# Designing a Small Helical Binder for MraZ

A methionine near the C-terminus of MraZ, a transcriptional regulator from Chloroflexota, sits in a cluster of side chains supplied by the starting binder, a 78-residue miniprotein. All structures and binding effects described here are computed rather than measured, and may be mistaken.

Target sequence: MFLGEYTHALDLKGRLTIPARFRSELEAGLVVTRGAEPCLVIYPQEEWVALARRAAQMPTASRTARSYTRRLFGGAHEATLDKMGRILVPSFLRDYAGITDEAVVVGLNTYIEVWNPERWRQSLEEDSENLEAILADVARMGV

Starting binder: SEGLPTFPEVQGLQKIVIRLLLAGRMNYKMAKKAYEAFTGAYEYFKDRPDVDRRELKRFKQNIEIIRELAEEVKKAEQ

A model of the two together, with the target as the first chain:
């Protein structure tokens, strides 16, 4: 389980420090890919395999399924932690997410998100403004 | 069911709530409302055959995460 928010630097080669608390669940390998939002997502190997299984079960004629599959697998980069607890983030993924010298690393239970710090702040502001409407919509399901 | 969010939509909303809790953007009153709302949504979805069982289990785990984070917010307000 990944939980928490951290800010970490990238080095000049694009290596991102992974929070020490997250490293044990990434020892078997990980995949970095594009998020649906303008961020990156890190999956531990087990979670990646589960995602691949679900994607293979989606209708092949669906435009939504093909778009999801293209984003998820087309940008996927397998990596392992180095001795310093870092991973190399390829330049095309850094460009997609707007990441340069630092990133916000957020644990969301089964996966990790990696954000440009300003994009993260903007995302939180937008979500905060919509929170009451979000909860009202969800609450209707419990009637 | 017309006008109700779909399961993938509710999963997305749950992640938004977790992000806001982690970032310190939610008070206890709102955190409690979130917990109750997602608990009700779980009851709505738990027996539906079109909802993936593994994803439903993760949804339930995330409700527990929300509860734990809400308790941390409560302690911080005391």
């Amino acid at each position: 389980m990944f939980l928490g928010e951290y800010t970490h630097a990238l080095d000049l080669k694009g290596r991102l420090t992974i929070p020490a608390r997250f490293r044990s669940e990434l020892e078997a390998g990980l995949v970095v890919t594009r998020g649906a939002e303008p961020c990156l997502v890190i999956y531990p190997q087990e979670e990646w395999v589960a995602l691949a299984r679900r994607a293979a079960q989606m209708p092949t004629a669906s435009r939504t399924a093909r778009s999801y599959t293209r984003r998820l697998f087309g940008g996927a980069h397998e990596a392992t932690l180095d001795k310093m607890g870092r991973i190399l983030v390829p330049s095309f993924l850094r460009d997609y997410a707007g990441i340069t010298d630092e990133a916000v690393v957020v644990g969301l239970n089964t996966y990790i998100e990696v954000w440009n710090p300003e994009r993260w702040r903007q995302s939180l502001e937008e979500d905060s403004e919509n929170l009451e409407a979000i909860l009202a919509d969800v609450a209707r399901m419990g009637v | 069911s017309e006008g109700l969010p779909t399961f993938p939509e509710v999963q997305g909303l749950q992640k938004i709530v977790i992000r806001l809790l982690l970032a310190g953007r939610m008070n206890y009153k709102m955190a409690k409302k979130a917990y109750e709302a997602f608990t009700g949504a779980y009851e709505y979805f738990k027996d539906r055959p079109d909802v993936d069982r593994r994803e439903l289990k993760r949804f339930k785990q995330n409700i527990e995460i929300i509860r734990e984070l809400a308790e941390e917010v409560k302690k911080a307000e005391q």

That methionine, Met141, ends a nonpolar stretch of target helix covered by the binder's first two helices. The binder's third helix meets the target's Asn109 loop and a charged patch around Glu47. Each design makes swaps in the working design, the best so far, and is compared with it.

## The charged patch and the binder's N-terminus

Introducing R58H and Q61E into the binder's third helix raises its predicted affinity. Arg58 forms a salt bridge with target Glu47 but lies near the like-charged target Arg54; histidine gives up both and still touches target Thr110. Glu61 hydrogen-bonds to target Asn109, which glutamine only grazes. Reduced repulsion or the new bond could explain the gain, though the swaps are not separated. Both enter the working design.

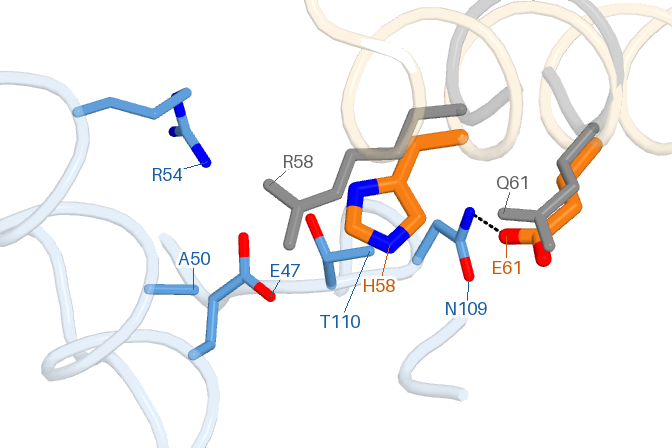
R58H and Q61E near target Glu47, Arg54, Asn109 and Thr110, with old side chains gray, new ones orange and target residues blue. Each close-up shows one of several predicted models, with close polar atoms joined by dashes; the text follows the consensus of the predictions, so the two can differ.

In this model, E2N appears to leave the binder no better or worse at binding. Neither residue makes a lasting target contact from the N-terminal loop, so Glu2 stays.

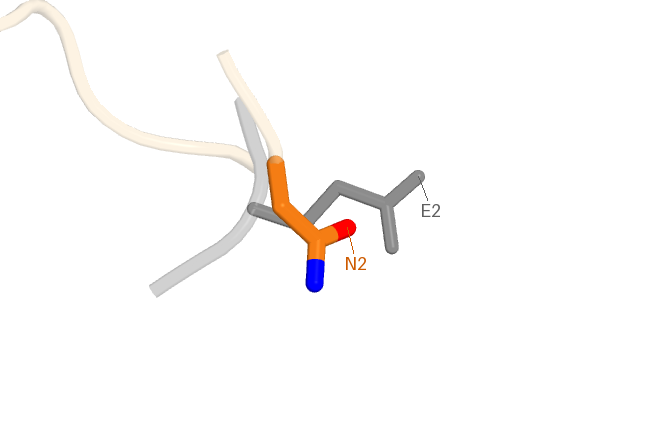
E2N, with no target residue near enough to draw.

## The central helix and the Asn109 loop

Predicted binding strength for the M26I and A34G variant seems level with the working design. Isoleucine, in the loop after the first helix, takes over methionine's nonpolar contact with target Leu131. Glycine, in the second helix, loses most of alanine's contact with target Leu135, apparently at little net cost. Neither is kept.

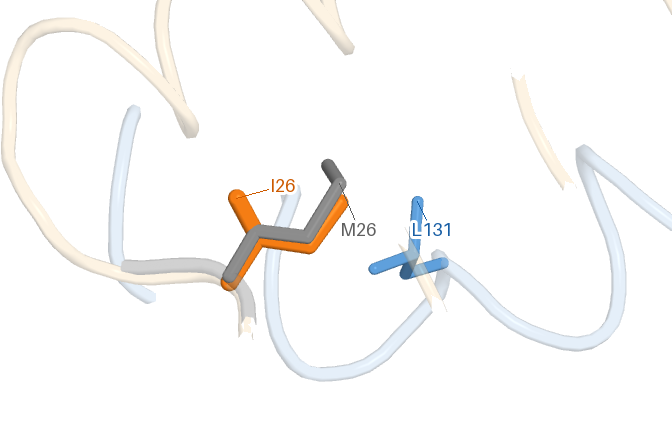
M26I beside target Leu131.

Introducing A23E and H58L sharply lowers predicted affinity, and both are discarded. Previously, Ala23 in the first helix rests against target Leu124, and His58 against target Thr110. The variant cannot be placed reliably on the target, so its contacts are unknown. A carboxylate crowded against leucine is a plausible problem, but either swap could be responsible.

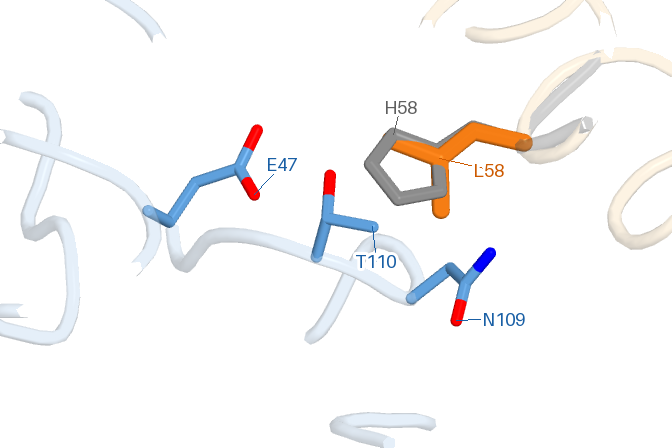
H58L, laid onto the earlier design's pose, near target Glu47, Asn109 and Thr110.

In this model, Y44M with N62T appears to leave the binder much worse at binding. Methionine in the second helix hardly reaches target Met141, which the tyrosine ring covers. Threonine preserves Asn62's hydrogen bond to target Asn109, but binder Glu61 loses its own, and binder Gly3 loses a backbone bond to target Arg140. With changes at both ends of the interface, neither swap can be singled out, and both are dropped.

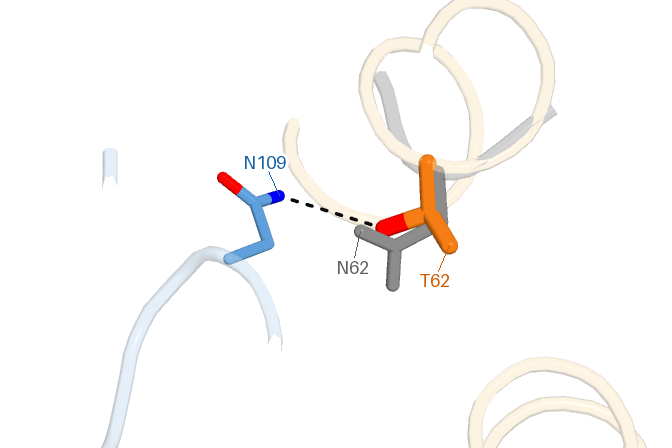
N62T beside target Asn109.

Computed binding strength for the I16N variant seems about unchanged. In the first helix, isoleucine lies against target Asp127 and Ile134; asparagine leaves Ile134 but hydrogen-bonds to Asp127. A polar bond may offset the lost packing, and Ile16 remains.

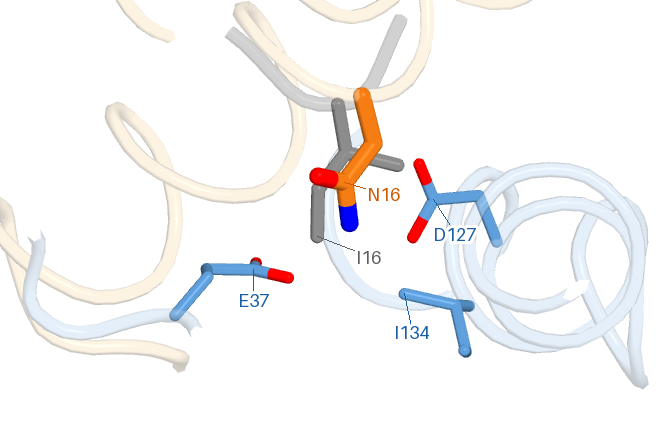
I16N near target Asp127 and Ile134.

Introducing F45W and N62H lowers the binder's expected affinity. Tryptophan, in the second helix, touches target Met141 as phenylalanine does, while histidine keeps the hydrogen bond to target Asn109 and adds packing there. Binder Leu13 loses target Val138 as binder Val10 gains it. These contacts do not explain the decline, and the pair is rejected.

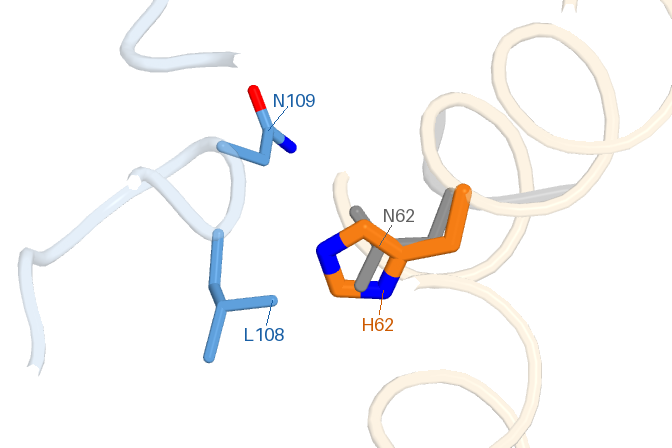
N62H near target Leu108 and Asn109.

## The binder's N-terminal loop and first helix

In this model, E2T appears to make no difference to binding. Threonine, like glutamate and asparagine, finds no stable partner on the target and is not adopted.

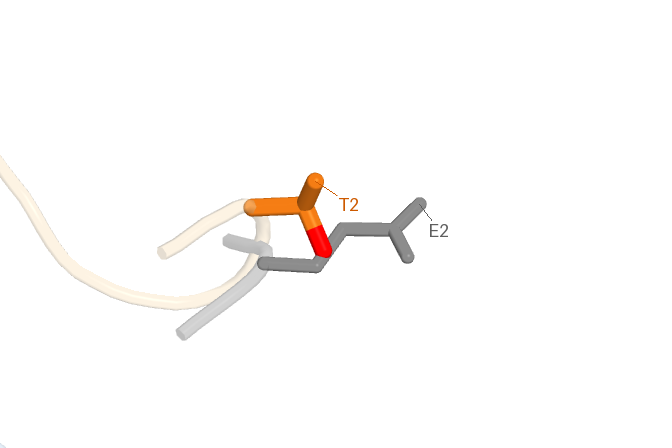
E2T, with no target residue in drawing range.

Predicted binding strength for the L4Y and E61Q variant seems lower than for the working design. Tyrosine keeps leucine's contacts with target Arg140 and Met141, and the restored glutamine now hydrogen-bonds to target Asn109. The cost could lie in the bulkier ring or the missing charge, but the contacts do not distinguish them. Leu4 and Glu61 stay.

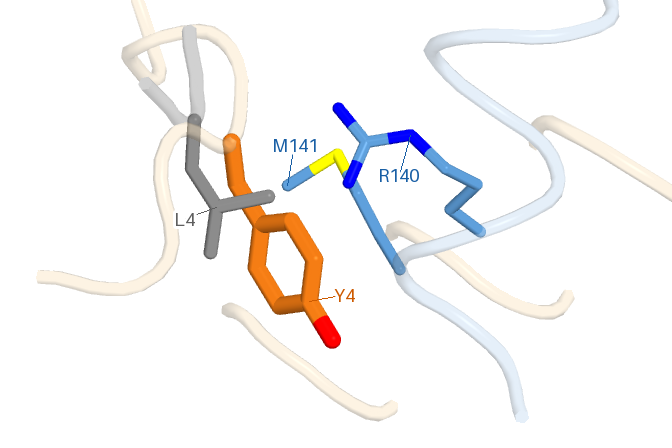
L4Y beside target Arg140 and Met141.

Introducing L20Y greatly lowers predicted affinity. Leucine nestles among target Leu124, Asp127, Ser128 and Leu131. Tyrosine hydrogen-bonds to the backbone of Leu124 and Ser128 but loses Leu131. Binder Met30 also loses that leucine, and binder Ile16 separates from target Ile134. The long ring probably disrupts a close nonpolar fit by more than its hydrogen bonds repay, so Leu20 is retained.

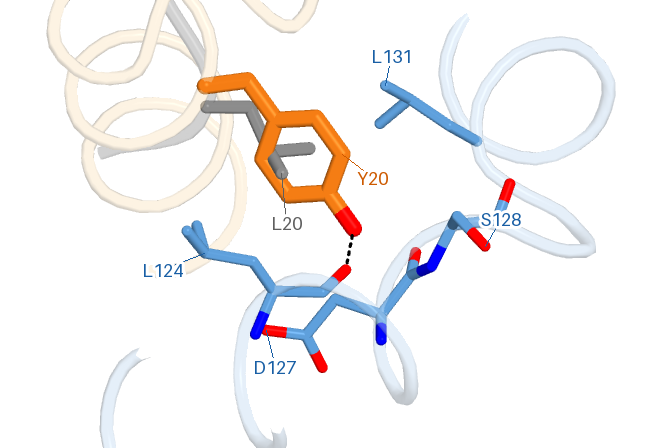
L20Y among target Leu124, Asp127, Ser128 and Leu131.

In this model, V17D appears to leave binding much as it is. Both side chains only skim target Leu131 and Leu135, which may be why a charge is tolerated so near nonpolar residues. Val17 remains.

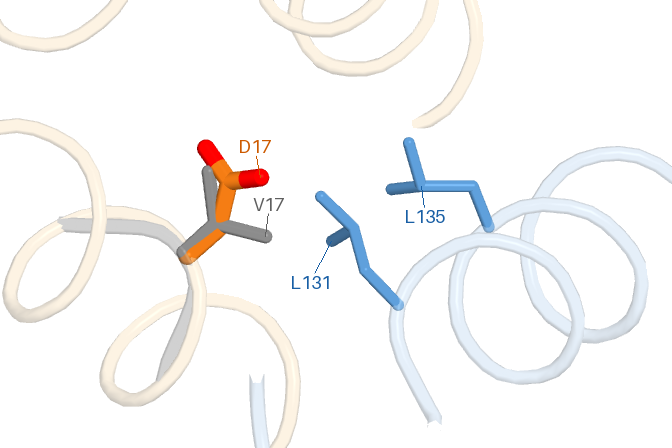
V17D near target Leu131 and Leu135.

Predicted binding strength for the L13K variant seems higher than for the working design. Lysine preserves leucine's contacts with target Ile134 and Val138 and adds a salt bridge to target Asp137. Its hydrocarbon stem probably does the leucine's work while its charged tip reaches the neighbouring acid. Lys13 joins the working design.

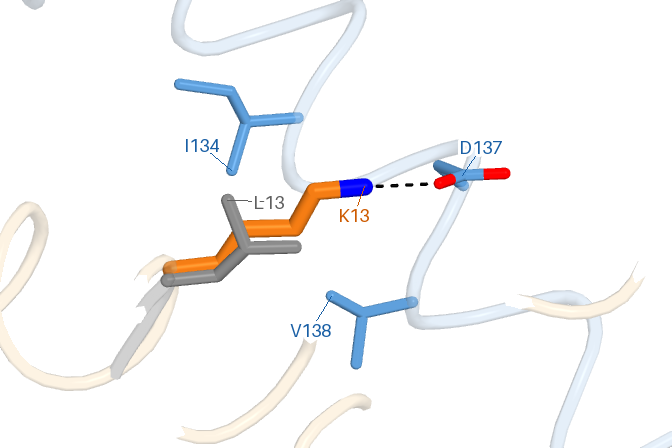
L13K beside target Ile134, Asp137 and Val138.

## The target's strands and helical margins

Introducing L22I and A34S keeps predicted affinity about the same. Isoleucine, in the first helix, holds leucine's contacts with target Leu3 and Gly4 and also reaches Glu5. Serine is small enough to sit against target Leu135 as alanine does. The extra contact brings no evident net benefit, and neither swap is kept.

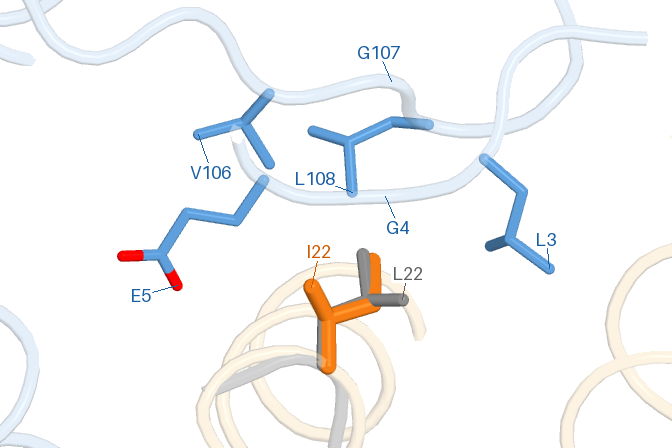
L22I near target Leu3, Gly4 and Glu5.

In this model, R25Y appears to leave the binder neither stronger nor weaker. Arginine, in the loop after the first helix, leans on target Leu124; tyrosine does likewise and also touches Glu125. The positive charge seems dispensable, although Arg25 stays.

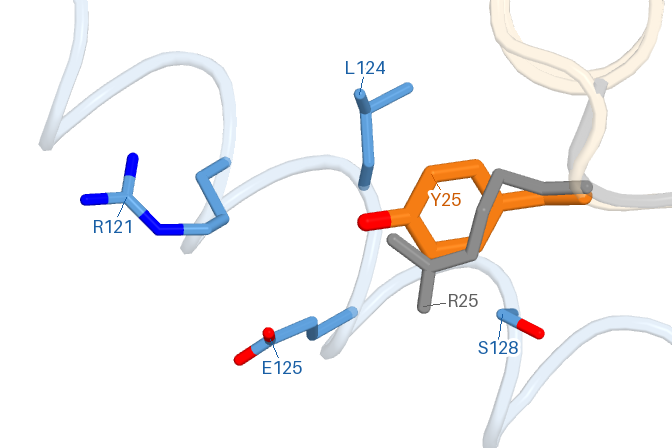
R25Y near target Leu124 and Glu125.

Computed binding strength for the F45H variant seems on a par with the working design. Histidine maintains phenylalanine's contact with target Met141, suggesting that a smaller, more polar ring suffices. Binder Lys15 gains a hydrogen bond to target Tyr111, but the swap is not adopted.

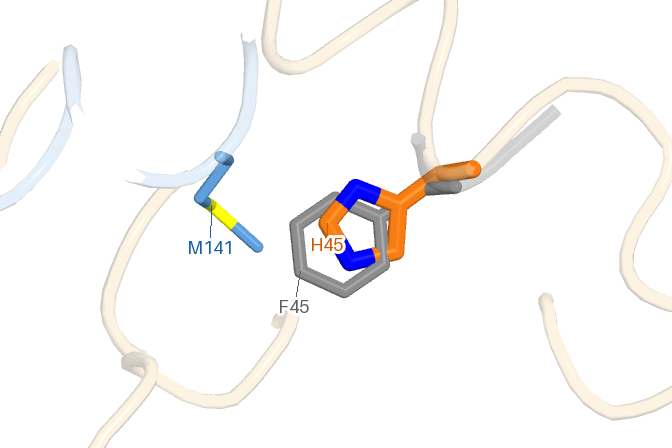
F45H beside target Met141.

Introducing A23G keeps expected affinity near its current level. Without alanine's methyl group, the position only brushes target Leu124 and Glu5. That small contact seems to contribute little, which leaves open whether a larger residue could fit. Ala23 is retained.

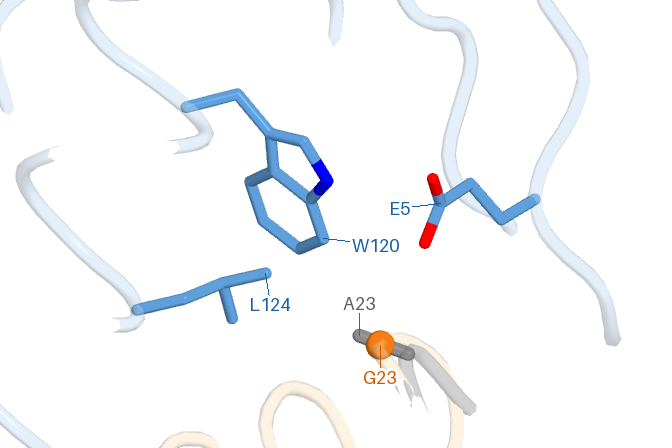
A23G near target Glu5, Trp120 and Leu124.

In this model, I18M appears to leave binding essentially unaltered. Methionine replaces isoleucine in the first helix against target Leu108, while binder Leu22 slips off target Gly4. Either nonpolar side chain seems adequate, and Ile18 stays.

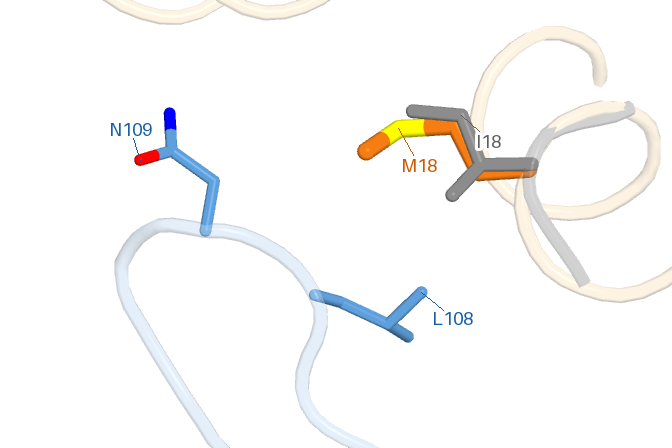
I18M near target Leu108 and Asn109.

## The complete interface

The best design carries L13K, R58H and Q61E. It is predicted to bind far better than the starting binder, with a confidently modelled interface.

Final binder: SEGLPTFPEVQGKQKIVIRLLLAGRMNYKMAKKAYEAFTGAYEYFKDRPDVDRRELKHFKENIEIIRELAEEVKKAEQ

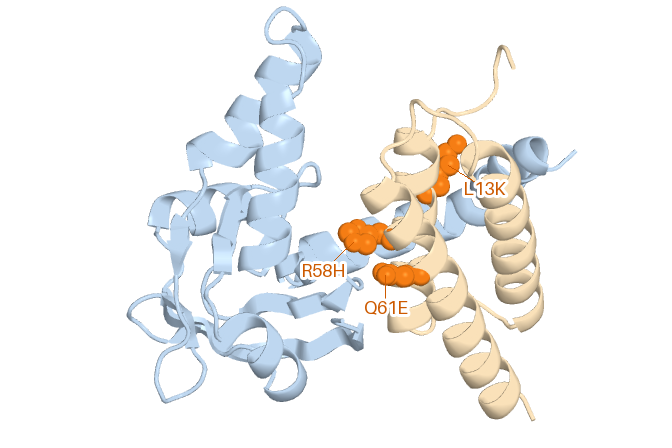
The final complex, with the target pale blue, the binder pale orange and side chains that differ from the start shown as orange spheres.

The predictions favor close nonpolar coverage of the target's C-terminal helical stretch. Binder Leu20 fits between target Leu124 and Leu131, where tyrosine should be avoided. Binder Leu4, Tyr44 and Phe45 surround target Met141, and histidine can serve at position 45. At position 13, the preferred side chain is long and positive, covering target Ile134 and Val138 while pairing with Asp137. Binder Arg19 similarly combines packing against target Leu108 and Trp120 with a salt bridge to Glu113, although it is never varied.

On the third helix, the predictions favor His58 together with Glu61, removing an arginine from the vicinity of target Arg54 and letting Glu61 and Asn62 both hydrogen-bond to target Asn109. The pairs A23E/H58L, Y44M/N62T, F45W/N62H and L4Y/E61Q are best avoided, though blame within each is unresolved. Binder positions 2, 16, 17, 18, 22, 25, 26 and 34 accept the swaps tried without predicted gain. Added contacts alone are therefore a poor guide: the predictions favor a polar bond that leaves the existing nonpolar fit intact.